Mutating a nanobody against a GFA family protein

The target is a GFA family protein from Actinomycetota.

Target sequence: MAAREASCHCGQLRLEVAGDPFVVSMCHCLACKRRIGSAFGMQAAFTPDQVQIVGSFSDYLRVSDEADRKEHVFHFCPDCGSQVFYTEPDEPDLVVVSVGAFADSSFLPPTESGYDSRRHPWLAVPATIERHDGQ

Starting nanobody, numbered sequentially along the chain: QVQLVESGGGLVQAGGSLRLSCAASGSTITFNVMGWYRQAPGKQREVVATSYDTGGTTYADSVKGRFTISRDNDKNTVDLQMNNLKPEDTADYYCRAVDFPGLFNPYDYWGQGTQVTVSS

All structures and changes in binding here are computed predictions, and none is confirmed by measurement.

1. P106R replaces a proline in the nanobody's CDR3 that has no consistent contact with the target. Predicted binding is stronger, and this variant becomes the current lead. The arginine forms a salt bridge with target E88, although it also sits near the like charge of target K70. The attraction presumably outweighs the repulsion, and removing the proline may also let the loop settle differently.

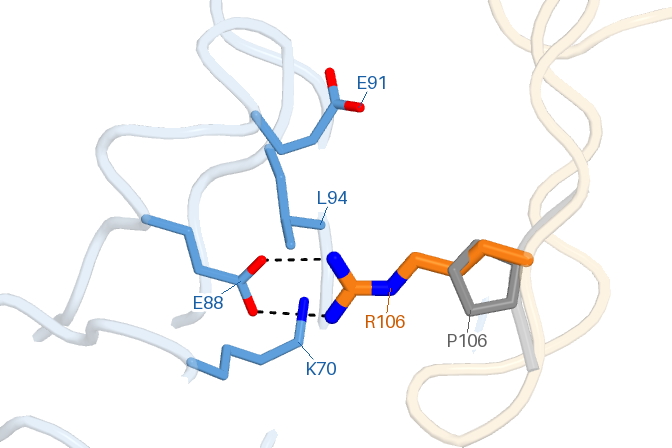
P106R, with the old side chain in gray, the new one in orange, and target residues K70, E88, E91 and L94 in blue. Dashes in these pictures mark polar contacts in a single prediction; the discussion ignores those that don't recur across predictions.

2. G56H adds a side chain in CDR2, where the glycine only grazes target D49. Predicted affinity falls, so the glycine stays. The histidine does rest against D49, and the added contact does not explain the loss. One possibility is that the loop relies on glycine's small size or backbone freedom.

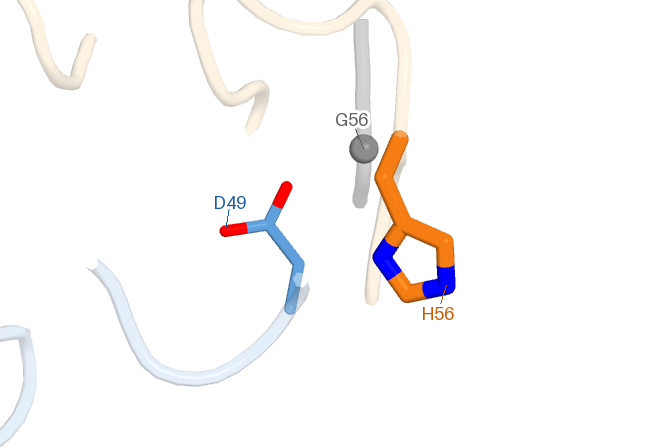
G56H beside target D49.

3. G56K, F100L and R106Y come together. Binder G56 brushes target D49, while in CDR3 F100 lies against target F22 and E91, and R106 pairs with target E88. The modelled interaction gets much weaker, and all three are dropped. The nanobody can no longer be placed reliably on the target. Losing an aromatic contact and a salt bridge at once could account for that, but no single mutation can be blamed.

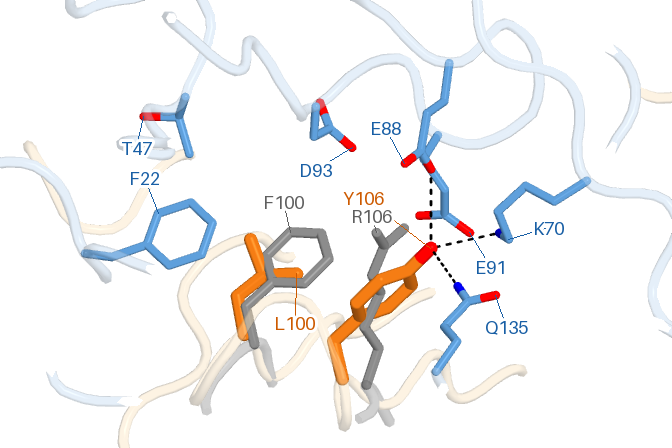
R106Y and F100L, with target residues including F22, K70, E88 and E91.

4. T54N changes a CDR2 threonine that hydrogen-bonds to D49 and leans on Q50, both in a helical stretch of the target. This variant is inferior by the score and is set aside. Asparagine keeps the hydrogen bond but loses the Q50 contact, which suggests that threonine's branched shape is useful here along with its polarity.

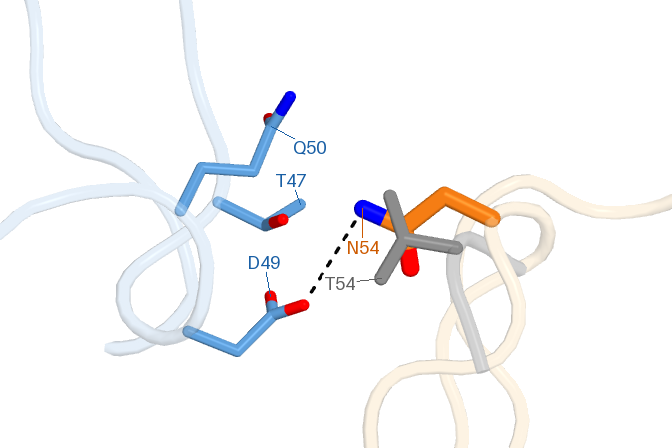
T54N near target T47, D49 and Q50.

5. L103I alters a CDR3 leucine whose side chain sits on the target's strand residues A45, L94 and V96, and whose backbone hydrogen-bonds to target E112. Predicted affinity is about the same, and the current lead keeps leucine. Isoleucine retains the backbone bond and the A45 contact but gives up L94 and V96. This hydrophobic patch seems to tolerate some change in aliphatic shape.

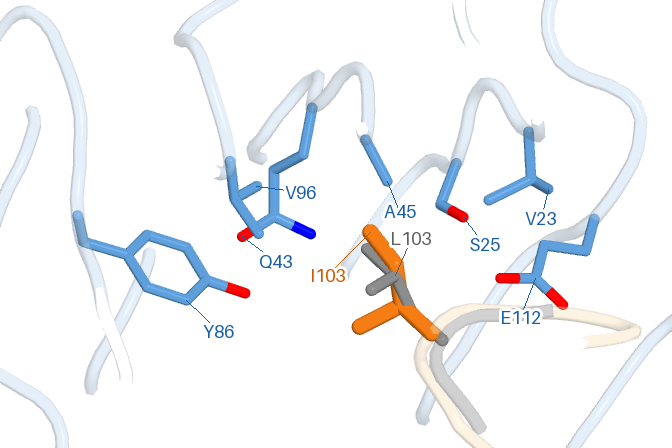
L103I among target residues including A45, V96 and E112.

6. F104Y adds a hydroxyl to a CDR3 ring that touches target C27, E112, G114, Y115 and H132. The modelled interaction gets stronger, making this the current lead. Tyrosine hydrogen-bonds to the backbone of target M26 and keeps the E112, G114 and H132 contacts, while trading C27 and Y115 for Q135. The gain plausibly comes from adding a polar anchor without giving up the aromatic ring.

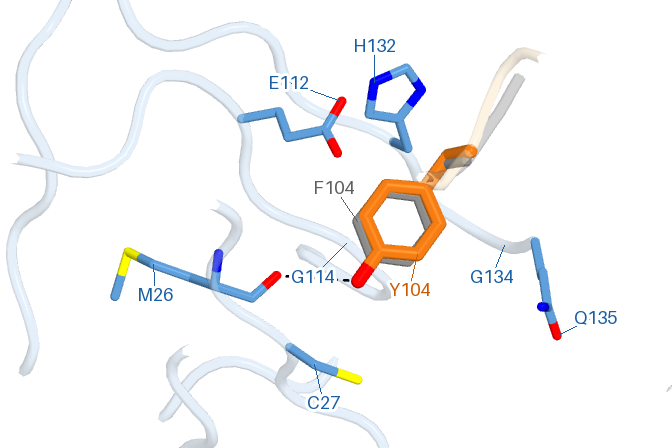
F104Y with target residues including M26, E112, G114, H132 and Q135.

7. Y52K replaces a CDR2 tyrosine that lies across target T47, P48, D49 and D93 and hydrogen-bonds to D93. Predicted binding is far weaker, so the tyrosine stays. The model finds no dependable bound arrangement. Lysine might look suited to two aspartates, but a flexible charged chain probably cannot replace a broad ring with a well-placed hydroxyl.

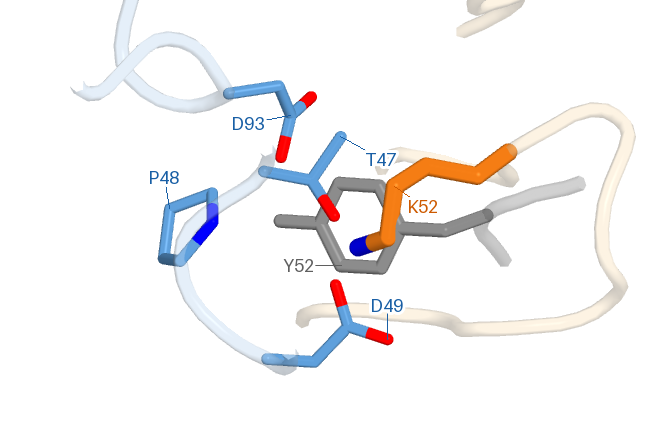
Y52K with target T47, P48, D49 and D93.

8. T50Y, R96K and Y104L are combined. In the binder, T50 of CDR2 just reaches target D93, R96 of CDR3 forms salt bridges with target E91 and D93, and Y104 bonds to the target's M26 backbone while touching E112, G114, H132 and Q135. Predicted affinity falls sharply, and none is kept. The resulting complex is too uncertain to read contacts from. Crowding at 50, lysine's poorer ability to span two carboxylates, and the missing ring at 104 are all possible causes.

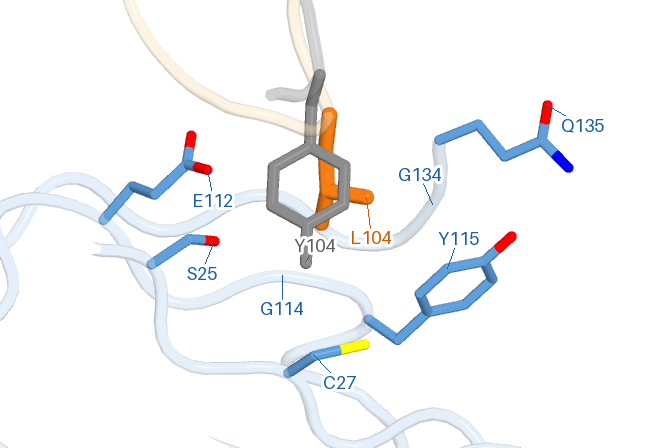
Y104L with target residues including S25, C27, E112, G114 and Q135.

9. G102S changes a CDR3 glycine in marginal contact with target V23 and E112. Predicted binding is essentially unchanged, and the current lead stays as it is. Serine hydrogen-bonds to E112, and target S25 gains a contact with binder L103 and a hydrogen bond with binder Y104. These additions bring no clear benefit, perhaps because polar groups must give up bonds to water to form them.

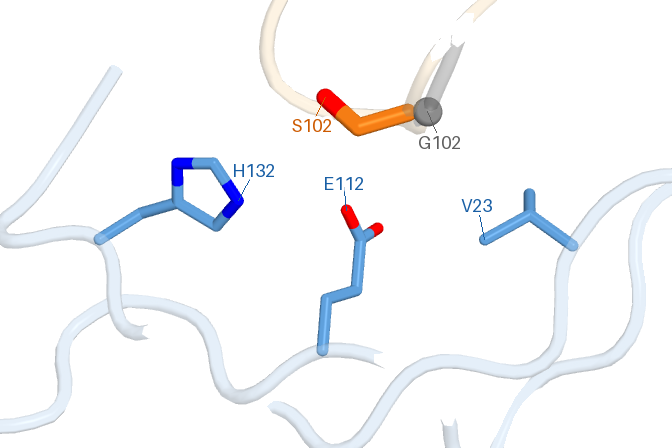
G102S near target V23, E112 and H132.

10. Y52S puts a small hydroxyl-bearing residue in place of the tyrosine that covers target T47, P48 and D49 and bonds to D93. By the model, this variant is far less likely to bind, and it is discarded. No trustworthy binding geometry emerges. Taken with Y52K, this suggests that polarity alone is not enough, and that the position needs the ring's surface and reach.

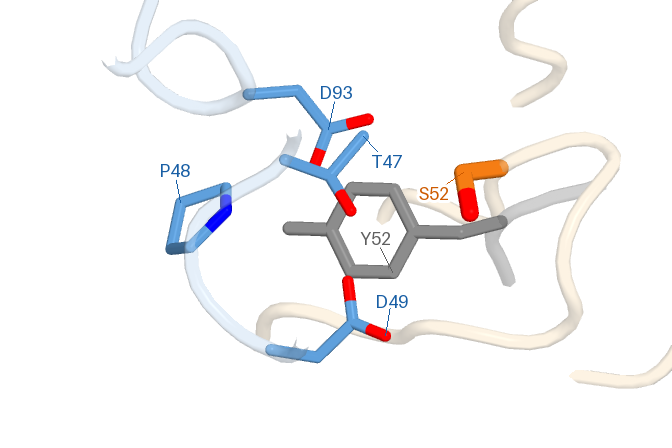
Y52S with target T47, P48, D49 and D93.

11. G102R, L103F and Y104P rewrite three consecutive CDR3 residues. The glycine skims target V23 and E112, the leucine covers target A45, L94 and V96, and the tyrosine bonds to target M26 while resting against E112, G114, H132 and Q135. The variant is greatly inferior by the score and goes no further. Its placement on the target is uncertain. Proline removes the aromatic ring and restricts the backbone, while the other two add bulk, so any of them could disturb the loop.

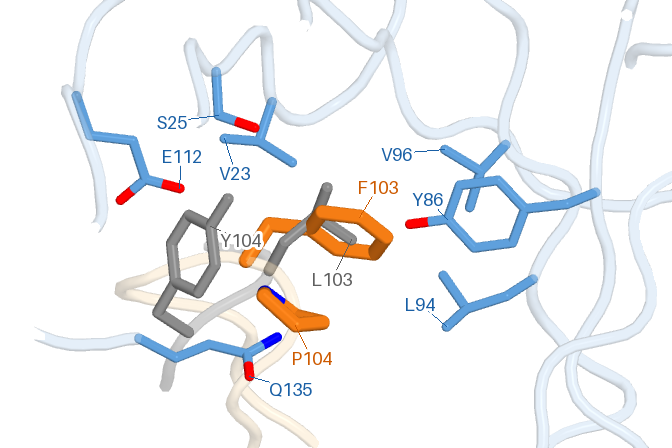
L103F and Y104P, with target residues including S25, L94, V96 and E112.

12. G56R puts a long, positive side chain on the CDR2 glycine at the edge of target D49. The modelled interaction gets far weaker, and glycine is retained. With no reliable complex, there is no evidence of a salt bridge to D49. Histidine also loses ground here, so a need for small size or glycine's backbone angles is a reasonable inference.

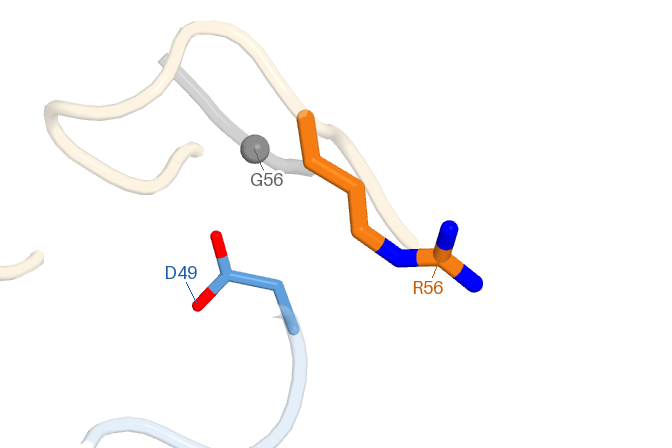
G56R beside target D49.

13. R106I removes the arginine that pairs with target E88 and sits near target K70. Predicted affinity falls, so the arginine remains. Isoleucine contacts target E91 instead, with both the salt bridge and the repulsion gone. As with P106R, the pairing with E88 appears to be worth more than the nearby lysine costs.

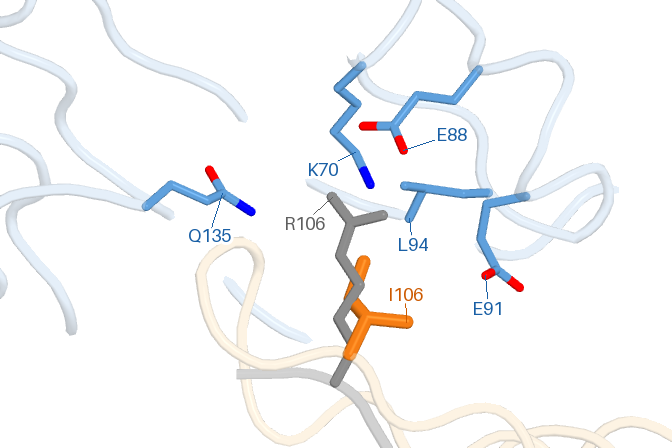
R106I with target residues including K70, E88 and E91.

14. F100T swaps the CDR3 phenylalanine lying against target F22 and E91 for a small polar residue. Predicted binding is much weaker, and the mutation is rejected. The model cannot settle on a bound position. Threonine probably lacks the reach and nonpolar surface to meet F22. The earlier loss with F100L fits a preference for a ring, although that variant carries other mutations too.

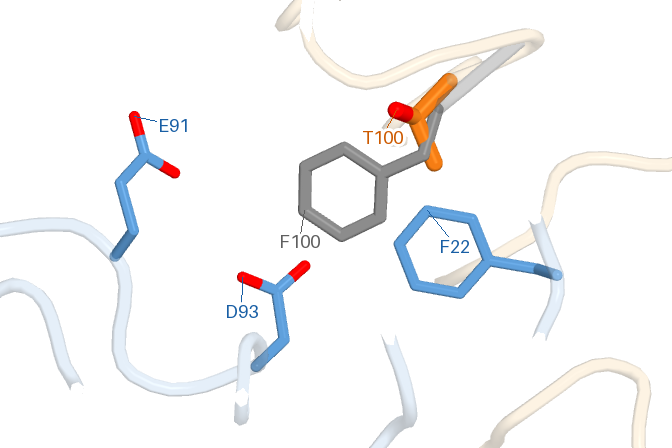
F100T with target F22, E91 and D93.

15. T58K, G102S and Y104W are made together. Binder T58, in CDR2, has no lasting target contact, G102 grazes target V23 and E112, and Y104 bonds to target M26 and touches E112, G114, H132 and Q135. Predicted affinity rises, and all three enter the current lead. K58 still makes no consistent contact, and S102 hydrogen-bonds to target E112. W104 loses the M26 bond but spreads over target S25, C27, E112, G114 and H132, while binder L103 loses touch with target A45. The credit cannot be assigned to one mutation. G102S alone makes little difference, and several small effects may be adding up.

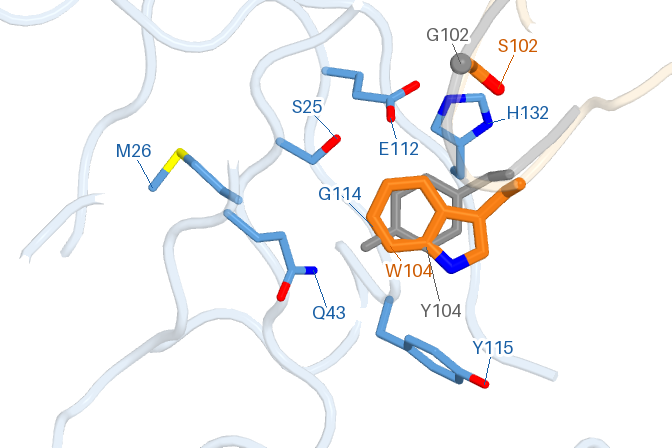
Y104W and G102S, with target residues including S25, M26, E112, G114 and H132.

16. V33A trims a CDR1 valine that rests against target D93. This variant is superior by the score and becomes the current lead. Alanine still touches D93. Elsewhere, binder F100 now reaches D93 too, binder L103 regains target A45, and binder D108 is no longer close to the like charge of target E91. The smaller side chain may let the neighboring loops seat more comfortably.

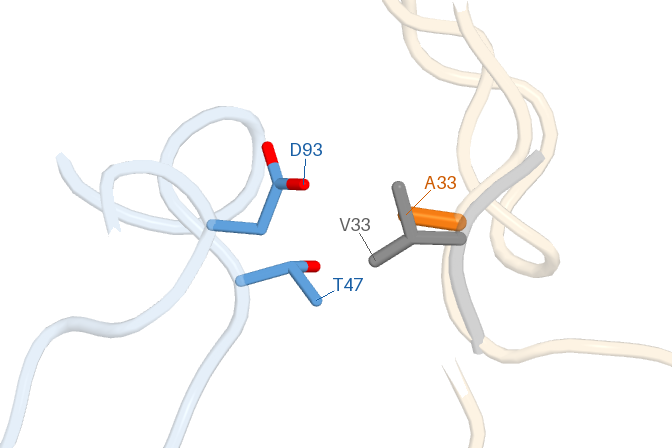
V33A near target T47 and D93.

17. W104Y restores tyrosine where the binder's tryptophan now touches target S25, C27, E112, G114, H132, G134 and Q135. The modelled interaction is about as strong as before, and tryptophan stays. Tyrosine recovers the bond to the target's M26 backbone and contacts S25, E112, G114, Y115 and H132, while binder L103 picks up target V96. The hydrogen bond of one ring and the broader surface of the other seem to be of similar value.

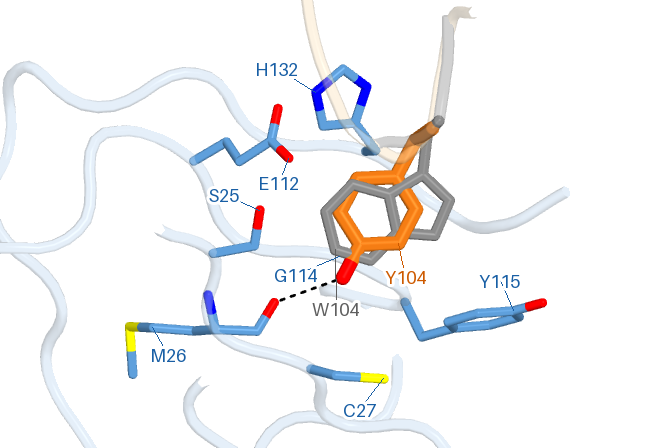
W104Y with target residues including S25, M26, C27, Y115 and H132.

18. Y52I, S102A and N105L span CDR2 and CDR3. Binder Y52 covers target T47, P48 and D49 and bonds to D93. Binder S102 now only brushes target V23, E112 and H132, and binder N105 lightly touches target E130 and H132. By the model, binding becomes far less likely, and the current lead is unchanged. No dependable complex is predicted. Y52I is the natural suspect, given the other replacements at 52, but its effect is not isolated here.

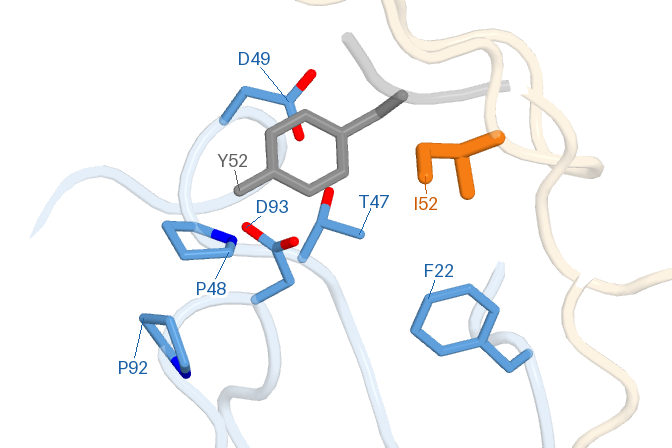
Y52I with target residues including T47, P48, D49 and D93.

The best design overall is variant 16, which carries V33A, T58K, G102S, F104W and P106R relative to the start. Its predicted binding is far stronger than that of the starting nanobody, and its interface is modelled with confidence.

Final sequence: QVQLVESGGGLVQAGGSLRLSCAASGSTITFNAMGWYRQAPGKQREVVATSYDTGGTKYADSVKGRFTISRDNDKNTVDLQMNNLKPEDTADYYCRAVDFPSLWNRYDYWGQGTQVTVSS

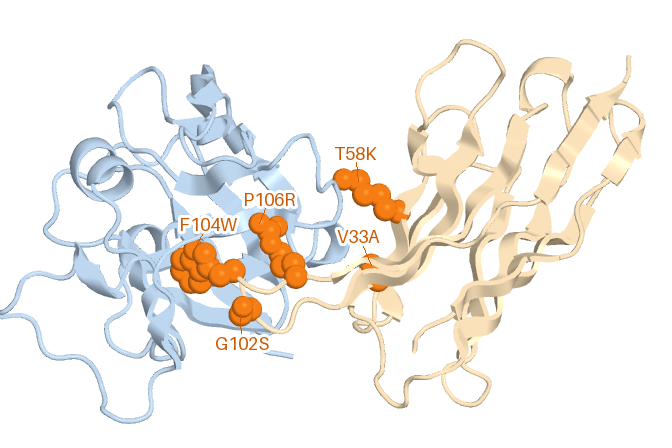
The whole final complex, with the target in pale blue, the binder in pale orange, and the side chains that differ from the start as orange spheres.

Against this target, the predictions favor a binder with three aromatic anchors: tyrosine at 52 across target T47 to D49 and bonded to D93, phenylalanine at 100 against target F22, and tryptophan or tyrosine at 104 by target E112, G114 and H132. Binder position 103 takes leucine or isoleucine on the hydrophobic patch around target A45 and L94. Threonine is preferred to asparagine at 54, and alanine to valine at 33.

They also favor positive charge where it meets a specific partner, as binder R106 does with target E88. Binder R96 bridges target E91 and D93 in both the starting and final models, although it is never mutated alone. The binder's K58 and S102 have no demonstrated benefit of their own. A nearby acid on the target is not enough reason to add a basic residue, since lysine at 52 and arginine at 56 both sharply lower predicted affinity. The changes to avoid, by these predictions, are bulky replacements for binder G56 and loss of the aromatic rings, most clearly at 52 and 100.